The starting design is a 66-residue minibinder whose helices and strands lie against a bacterial DUF4265 domain-containing protein.

Target sequence: MDEETIIDIKMYVPEEASTGTYQVIKVSEHRYKLTNNDPFSEILTYGTTIEVLPEKKDNGALVFKKVYAESDYNLVVINLPISLNETEMRVVGQMIIDEGGYWEVIFGGMGYVNLPKTSTLNVITELNKLTKAKQEN

Starting binder sequence: MSRFAERLVEYILEQPEAANRATPSERKIVEAVFDYLRDPKVDRFEVDGRAYRLREEDGELYIFRV

A model of the two together, with the target as the first chain:
């Protein structure tokens, strides 16, 4: 079964008139769950399940139809302070992972953090504690 | 459509040195966005074989895959 295998799909999104490549898990016929965030989309986020049309475009691309199920995760985009070192970044990352979340960093510090909707972890608060401790020393 | 371009501009303006942590490809995207802000006629660019377009609508900056 390939429902647990991460694959790339080529998909046309009519609302954006664009075709992209998306990292997903196939969950059923015509339905895929995203396994990372698309920074160019407010909809295509980690854990979102989408539905595609049965018919592909002539070039073989799938065609986005709708969101089938909203993500079980909330996405928070944060600016990581430049002052954080590798050890501090690892601490933040581990907190997210321990909560069952997902995160990725792009452009040197734009953190895309996905936490389960049941989580009470506030990553911004934890970042402030780390930076405050550095300023006081 | 996405507000990514606006987030990127805000991030870089608040922490200009963060661009030093970005990959070469990411820095090219940053440069292209700021080039567009200086001259809106330069609204297309390519990074790593992928084409992009920039557009301002209703006072907000957008970036699109082509």
């Amino acid at each position: 079964m390939d429902e647990e295998t991460i694959i790339d799909i080529k998909m046309y999104v009519p609302e954006e008139a664009s075709t992209g490549t998306y990292q997903v898990i196939k969950v059923s016929e015509h339905r895929y769950k995203l396994t990372n965030n698309d920074p160019f989309s407010e909809i295509l986020t980690y854990g979102t399940t989408i539905e595609v049309l049965p018919e592909k475009k002539d070039n073989g691309a799938l065609v986005f139809k709708k969101v089938y199920a909203e993500s079980d995760y909330n996405l928070v985009v944060i600016n990581l302070p430049i002052s954080l070192n590798e050890t501090e970044m690892r601490v933040v990352g581990q907190m997210i992972i321990d909560e069952g979340g997902y995160w990725e960093v792009i452009f040197g510090g734009m953190g895309y953090v996905n936490l389960p909707k049941t989580s009470t972890l506030n990553v911004i608060t934890e970042l402030n504690k780390l930076t405050k401790a550095k300023q006081e020393n | 459509m996405s507000r990514f371009a606006e987030r990127l501009v805000e991030y870089i303006l608040e922490q200009p040195e963060a661009a030093n942590r970005a990959t070469p490809s990411e820095r090219k995207i940053v440069e292209a966005v700021f080039d567009y802000l200086r001259d809106p006629k330069v609204d297309r660019f390519e990074v790593d074989g992928r084409a992009y377009r920039l557009r301002e609508e209703d006072g907000e900056l957008y970036i699109f895959r082509v």

The binder's first helix sets Phe4, Leu8 and Tyr11 along a largely hydrophobic surface that includes the target's Phe40, Phe107 and Met110. Binder residues Ala22, Glu26, Ile29 and Val30 gather around Phe107, while Tyr52, Ile63 and Arg65 meet Phe40 from the strands. Nothing here is measured in a lab: structures and outcomes alike are computed.

The first trial is p.Arg3His/p.Arg21Pro, and its predicted effect on affinity is strongly detrimental. In the starting design, the backbone of binder Arg3 hydrogen-bonds to target Glu42, and Arg21, in the second helix, hydrogen-bonds to the backbone of target Ile82 and Leu84. The mutant has no reliable docked structure. Proline lacks arginine's donors and can disrupt a helix, but the two mutations' effects cannot be separated.

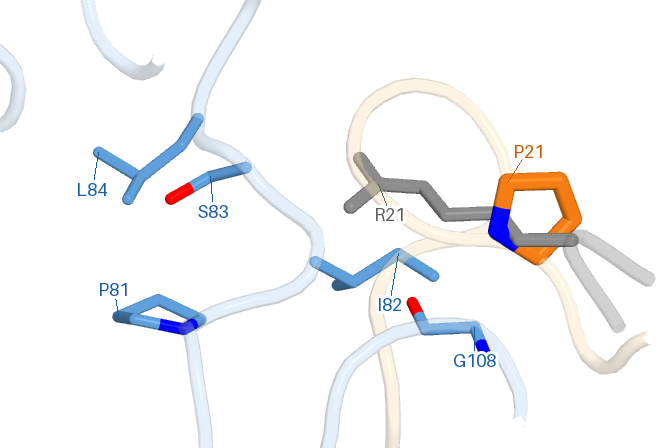
p.Arg21Pro overlaid on the earlier pose near target Ile82, Leu84 and Gly108, with the old side chain gray, the new one orange and target residues blue. Here and below, any dashes link polar atoms that lie close in one sampled model; a bond that most other predictions lack is treated as absent in the text.

For the binder carrying p.Leu8Ile, predicted association is strongly favored over the starting design. Leu8, in the first helix, rests against target Phe107 and Met110; isoleucine keeps both and also reaches Phe40. Nearby contacts shift, with binder Arg3 gaining a salt bridge to target Glu42 and Ser2 losing its hydrogen bond to target Pro39. The two side chains are isomers, so the gain probably comes from a shape that better fits this hydrophobic patch. This design becomes the current lead.

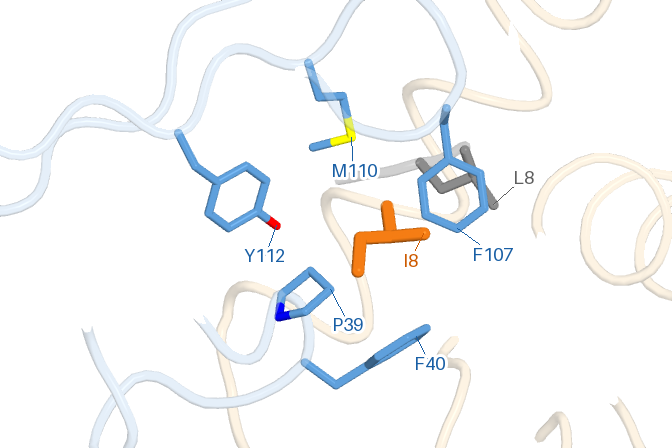
p.Leu8Ile beside target Phe40, Phe107 and Met110.

The p.Arg21Val/p.Ile29Met mutant should bind far less avidly than the current lead, according to the prediction. Valine cannot reproduce Arg21's hydrogen bonds to the target backbone, and methionine puts a more flexible chain where Ile29, in the third helix, meets target Phe107. No trustworthy complex emerges. Both variants lacking Arg21 fare badly, which suggests it matters, though each carries another mutation.

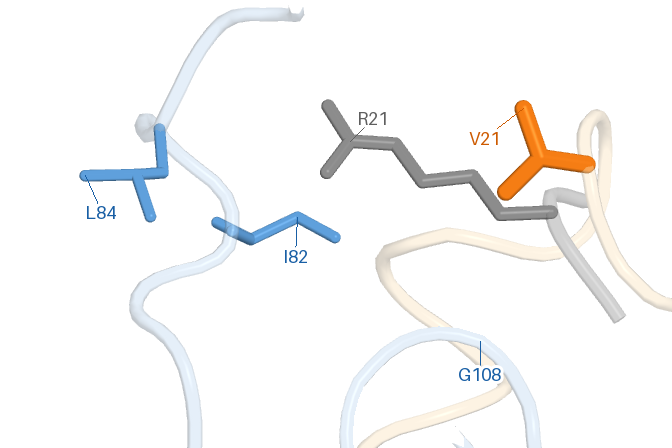
p.Arg21Val overlaid on the earlier pose near target Ile82, Leu84 and Gly108.

As for p.Tyr11Val, the binder is predicted to end up binding much worse. The ring of Tyr11 extends from the first helix across target Asn79, Phe107, Gly109 and Met110, and with valine the binder cannot be placed with confidence. Glycine leaves the target's backbone exposed to a broad, flat side chain, and valine is probably too short to cover it.

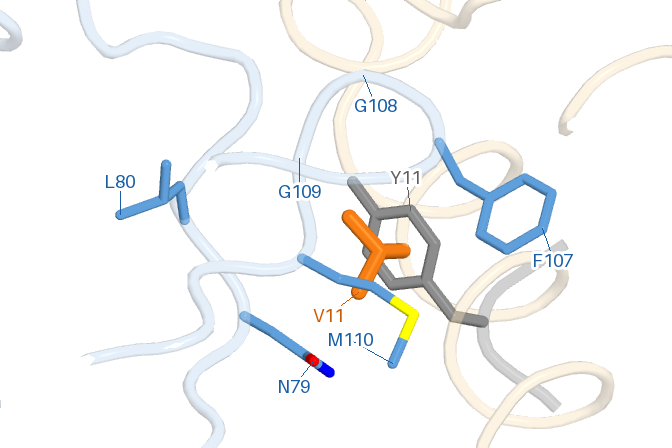
p.Tyr11Val overlaid on the earlier pose near target Asn79, Phe107, Gly109 and Met110.

Were the binder to take on p.Arg7Leu, the expected result would be essentially no change in binding. In the current lead, this first-helix arginine lies against target Val77 and Met110 and hydrogen-bonds to the Val77 backbone. Leucine loses the bond but keeps the packing, so arginine's hydrocarbon stem may be the useful part. The lead retains Arg7.

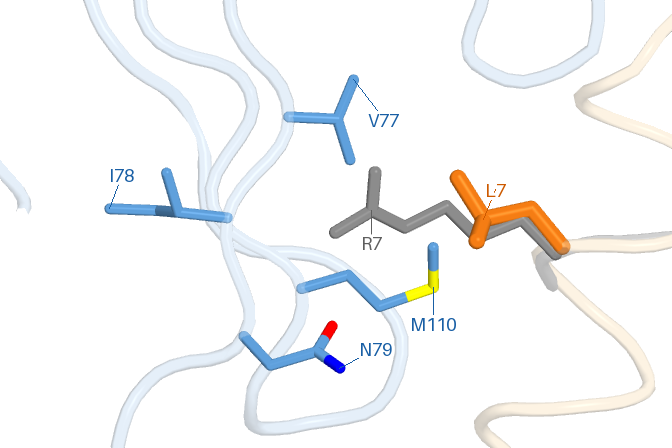
p.Arg7Leu beside target Val77 and Met110.

With p.Ile8Thr/p.Val66Leu, the computed effect on affinity is severely detrimental. Threonine keeps contact with target Phe107 but gives up Phe40 and Met110, and binder Arg3 lets go of target Glu42. The binder's terminal residue 66 only grazes the target as either valine or leucine. The likelier cause is therefore the smaller, polar side chain at position 8, although it is not tested alone.

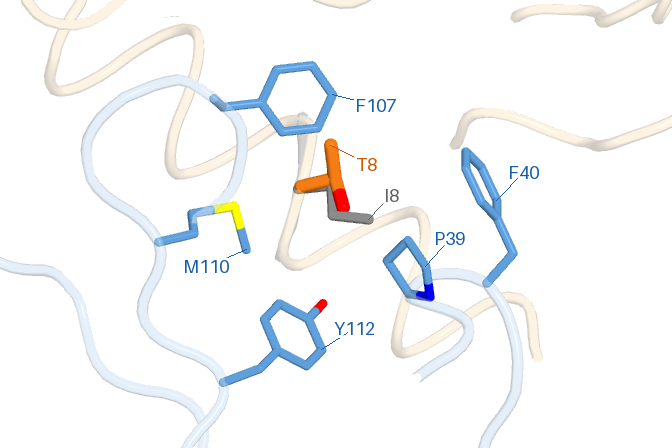
p.Ile8Thr beside target Phe40, Phe107 and Met110.

For the binder carrying p.Tyr11Met/p.Glu26Tyr, modelled association is heavily disfavored relative to the current lead. Methionine removes the ring at position 11. Tyrosine replaces a third-helix glutamate that touches target Ile106 and Phe107 and hydrogen-bonds to the Phe107 backbone. With no dependable structure and both sites altered, this trial cannot say which change is responsible.

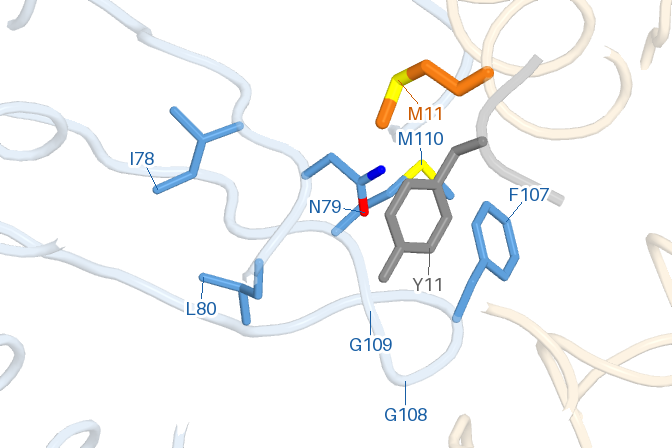
p.Tyr11Met near target Asn79, Phe107, Gly109 and Met110.

The p.Glu26Tyr single mutant should, by prediction, bind much less avidly than the current lead. It too has no convincing bound arrangement. A bulky ring probably cannot put a hydrogen-bond acceptor where glutamate meets the backbone of target Phe107. Since this mutation is damaging alone, the previous trial says little about methionine at position 11.

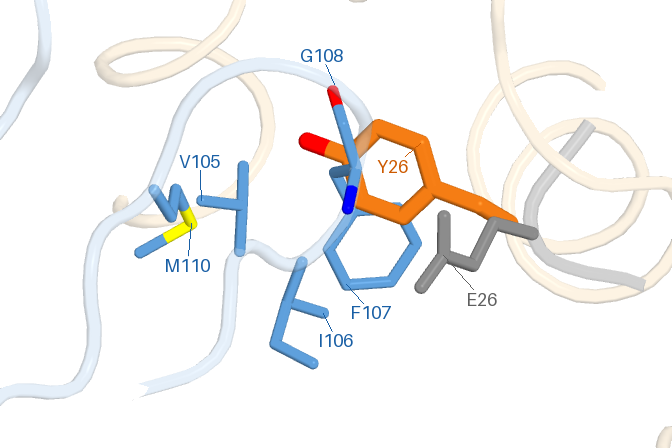
p.Glu26Tyr overlaid on the earlier pose near target Ile106 and Phe107.

As for p.Ala18Phe, the binder ends up binding far worse in the prediction. Ala18, in the second helix, sits against target Gly108, and the mutant has no well-defined place on the target. A methyl group lets a helix approach a glycine closely, whereas a rigid ring may hold the surfaces apart.

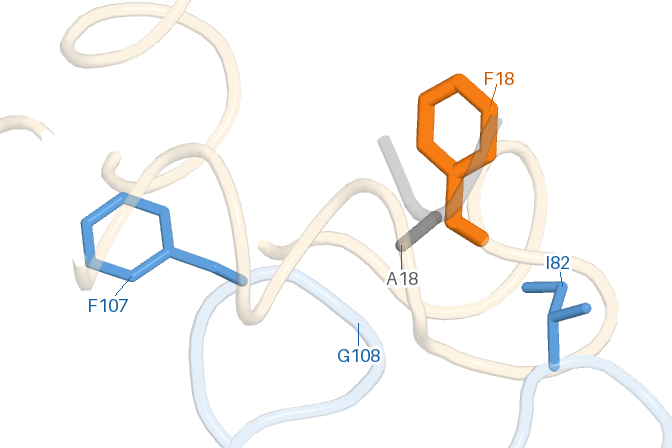
p.Ala18Phe overlaid on the earlier pose near target Ile82, Phe107 and Gly108.

Were the binder to take on p.Tyr11Phe/p.Arg50Gln, the predicted result would be an improvement in binding. Phenylalanine keeps tyrosine's contacts with target Asn79, Phe107, Gly109 and Met110, so the hydroxyl looks dispensable. On the binder's second strand, Arg50 forms a salt bridge with target Glu16 and hydrogen bonds with Ser18 and Tyr22; glutamine instead bonds to the backbone of Thr19. Binder Arg65 picks up a hydrogen bond to Tyr22. Neither mutation can be credited alone, and both pass into the new current lead.

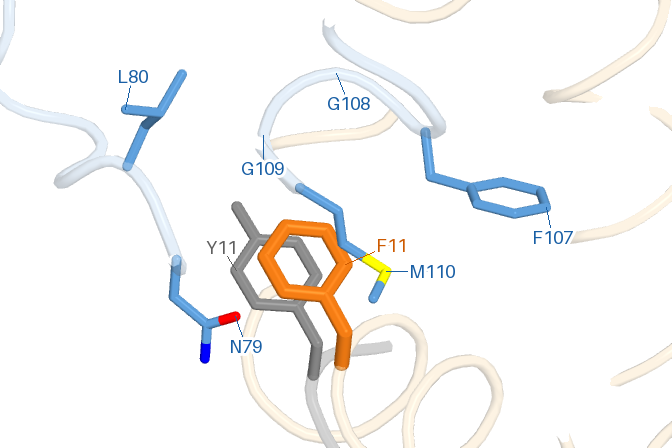
p.Tyr11Phe beside target Asn79, Phe107, Gly109 and Met110.

For p.Ile63Leu, no appreciable effect on affinity is expected. Either side chain reaches from the binder's third strand to target Phe40. Unlike position 8, this site seems indifferent to where the hydrocarbon branches. Ile63 stays in the lead.

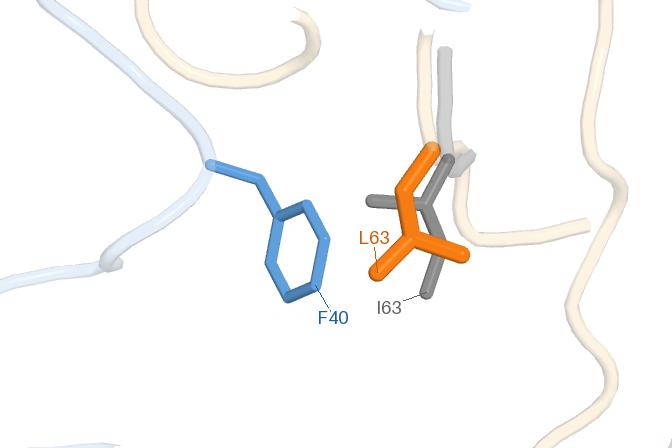
p.Ile63Leu beside target Phe40.

For the binder carrying p.Ser2Tyr, predicted association is disfavored relative to the current lead. Ser2, just before the first helix, hydrogen-bonds to the backbone of target Phe40, whereas tyrosine merely brushes Glu42. Binder Phe4 also loses contact with target Pro39, Val77 and Tyr112. The small serine may help seat this end of the helix, so the lead keeps it.

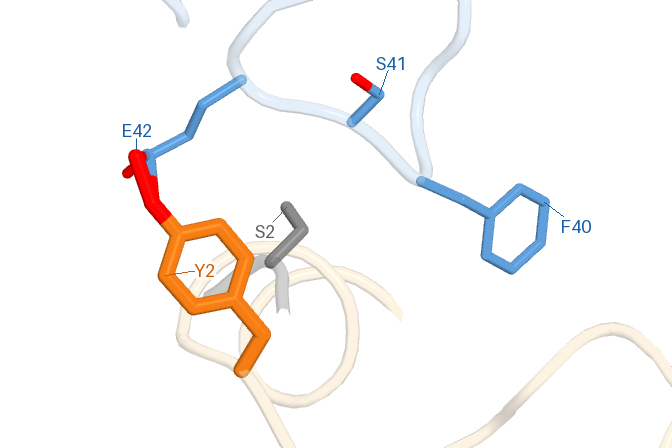
p.Ser2Tyr beside target Phe40, Ser41 and Glu42.

The p.Glu26Ala mutant should bind far less avidly than the current lead, again as a prediction. Alanine has no side-chain acceptor for the backbone of target Phe107, and the complex is no longer reliably modelled. With both a larger and a smaller replacement faring badly, crowding alone is an unlikely explanation; glutamate's reach and hydrogen bond appear to matter.

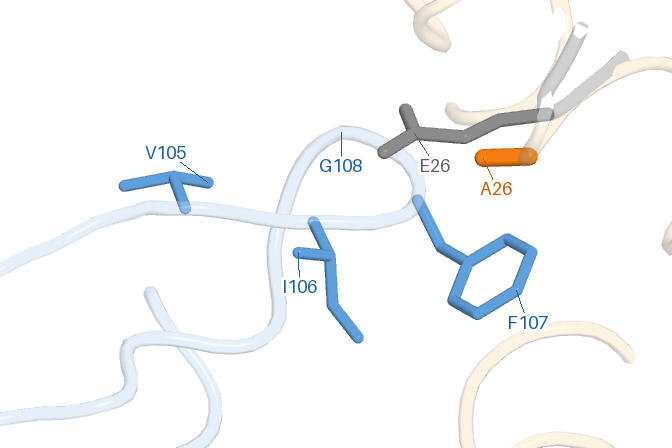
p.Glu26Ala overlaid on the earlier pose near target Ile106 and Phe107.

As for p.Arg7Trp/p.Ala22Tyr, the binder is computed to end up binding worse. Tryptophan still touches target Val77 but loses the backbone hydrogen bond and the contact with Met110. Tyrosine, in the loop after the second helix, meets target Phe107 as alanine does, with no new partner. Leucine loses the same hydrogen bond without penalty, so the missing Met110 contact or the added bulk at either site is a likelier cause. Neither mutation is kept.

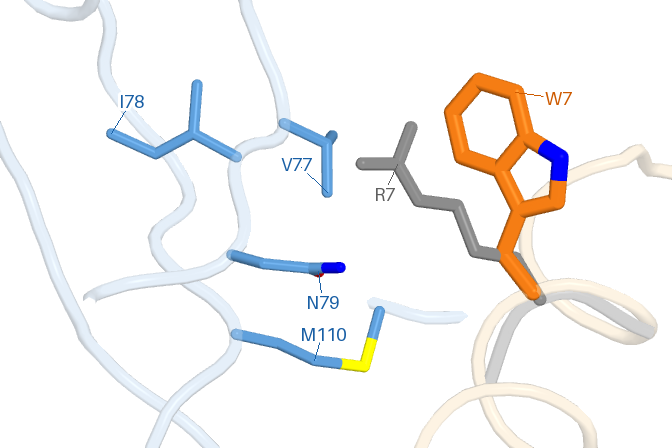
p.Arg7Trp beside target Val77 and Met110.

Were the binder to take on p.Phe11Leu/p.Ala18Met, the modelled result would be a large loss of binding. Leucine no longer reaches target Asn79, while methionine adds Ile82 and Gly109 to alanine's contact with Gly108. At the binder's N-terminal end, Ser2 loses its hydrogen bond and Phe4 slips off target Val77 and Tyr112. New contacts need not mean a better fit. The result agrees with preferences for a ring at 11 and a small residue at 18, without isolating either.

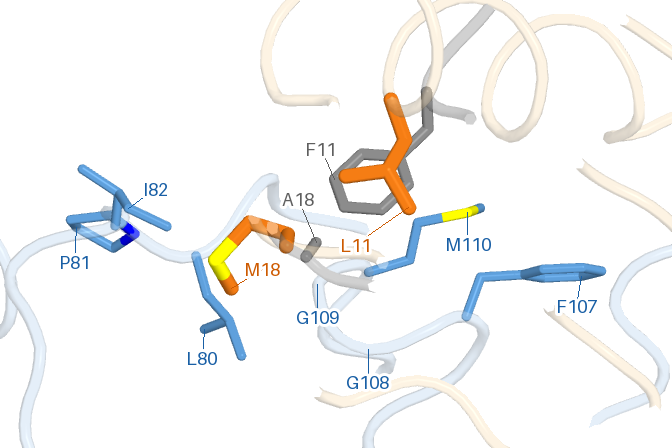
p.Phe11Leu/p.Ala18Met beside target Ile82, Phe107, Gly108, Gly109 and Met110.

With p.Arg65Lys, the expected effect on affinity is negligible. From the third strand, lysine preserves arginine's salt bridge to target Asp38, hydrogen bond to Tyr22 and packing against Phe40. A salt bridge to target Glu16 disappears, while binder Val66 gains a backbone hydrogen bond with target Thr19. Either long, positive side chain seems to serve, and the lead retains Arg65.

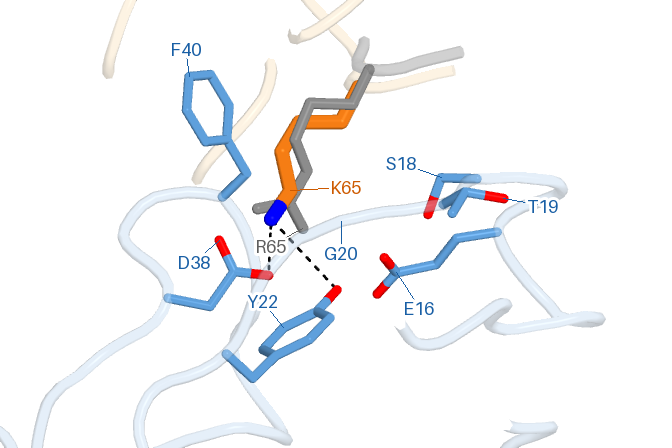
p.Arg65Lys beside target Glu16, Tyr22, Asp38 and Phe40.

For the binder carrying p.Phe4Leu, predicted association is on par with the current lead. At the start of the first helix, leucine keeps target Phe40, Ser41 and Glu42 but loses Pro39, Leu75, Val77 and Tyr112. The contacts do not explain why this costs so little. The lead retains Phe4.

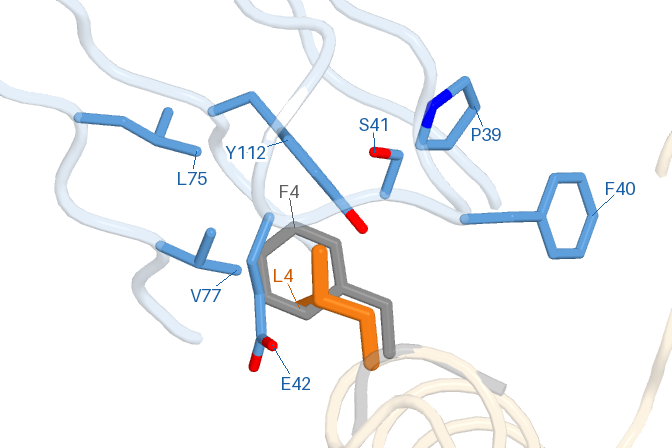
p.Phe4Leu beside target Pro39, Phe40, Ser41, Glu42, Leu75, Val77 and Tyr112.

The best design overall carries p.Leu8Ile/p.Tyr11Phe/p.Arg50Gln. It has a confidently modelled interface and is predicted to bind far better than the starting design.

Final binder sequence: MSRFAERIVEFILEQPEAANRATPSERKIVEAVFDYLRDPKVDRFEVDGQAYRLREEDGELYIFRV

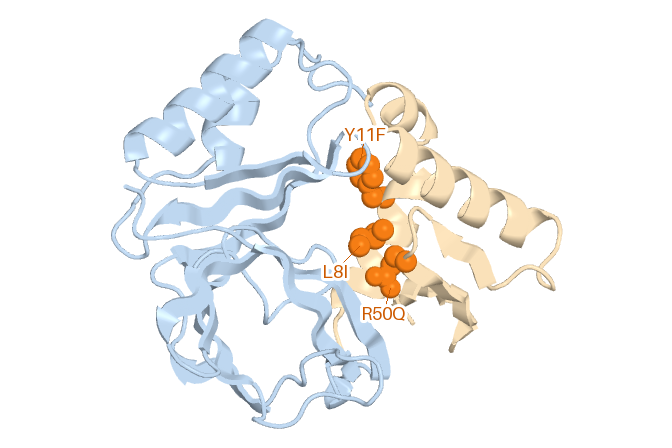
The final complex, with the target pale blue, the binder pale orange and side chains that differ from the start as orange spheres.

For this target, the predictions favor hydrophobic cover over Phe40, Phe107 and Met110, flanked by hydrogen bonds to its exposed backbone. On the binder, that means isoleucine at 8, an aromatic ring at 11, alanine at 18, glutamate at 26 and serine at 2. Arginine at 21 is probably worth keeping, though it is never replaced alone, and glutamine at 50 is supported only together with Phe11.

The predictions allow more freedom elsewhere on the binder: phenylalanine or leucine at 4, arginine or leucine at 7, isoleucine or leucine at 63, and arginine or lysine at 65, facing target Asp38. They argue against bulky rings at 2 and 18, a short side chain at 11, giving up Glu26 and, less certainly, a polar residue at 8.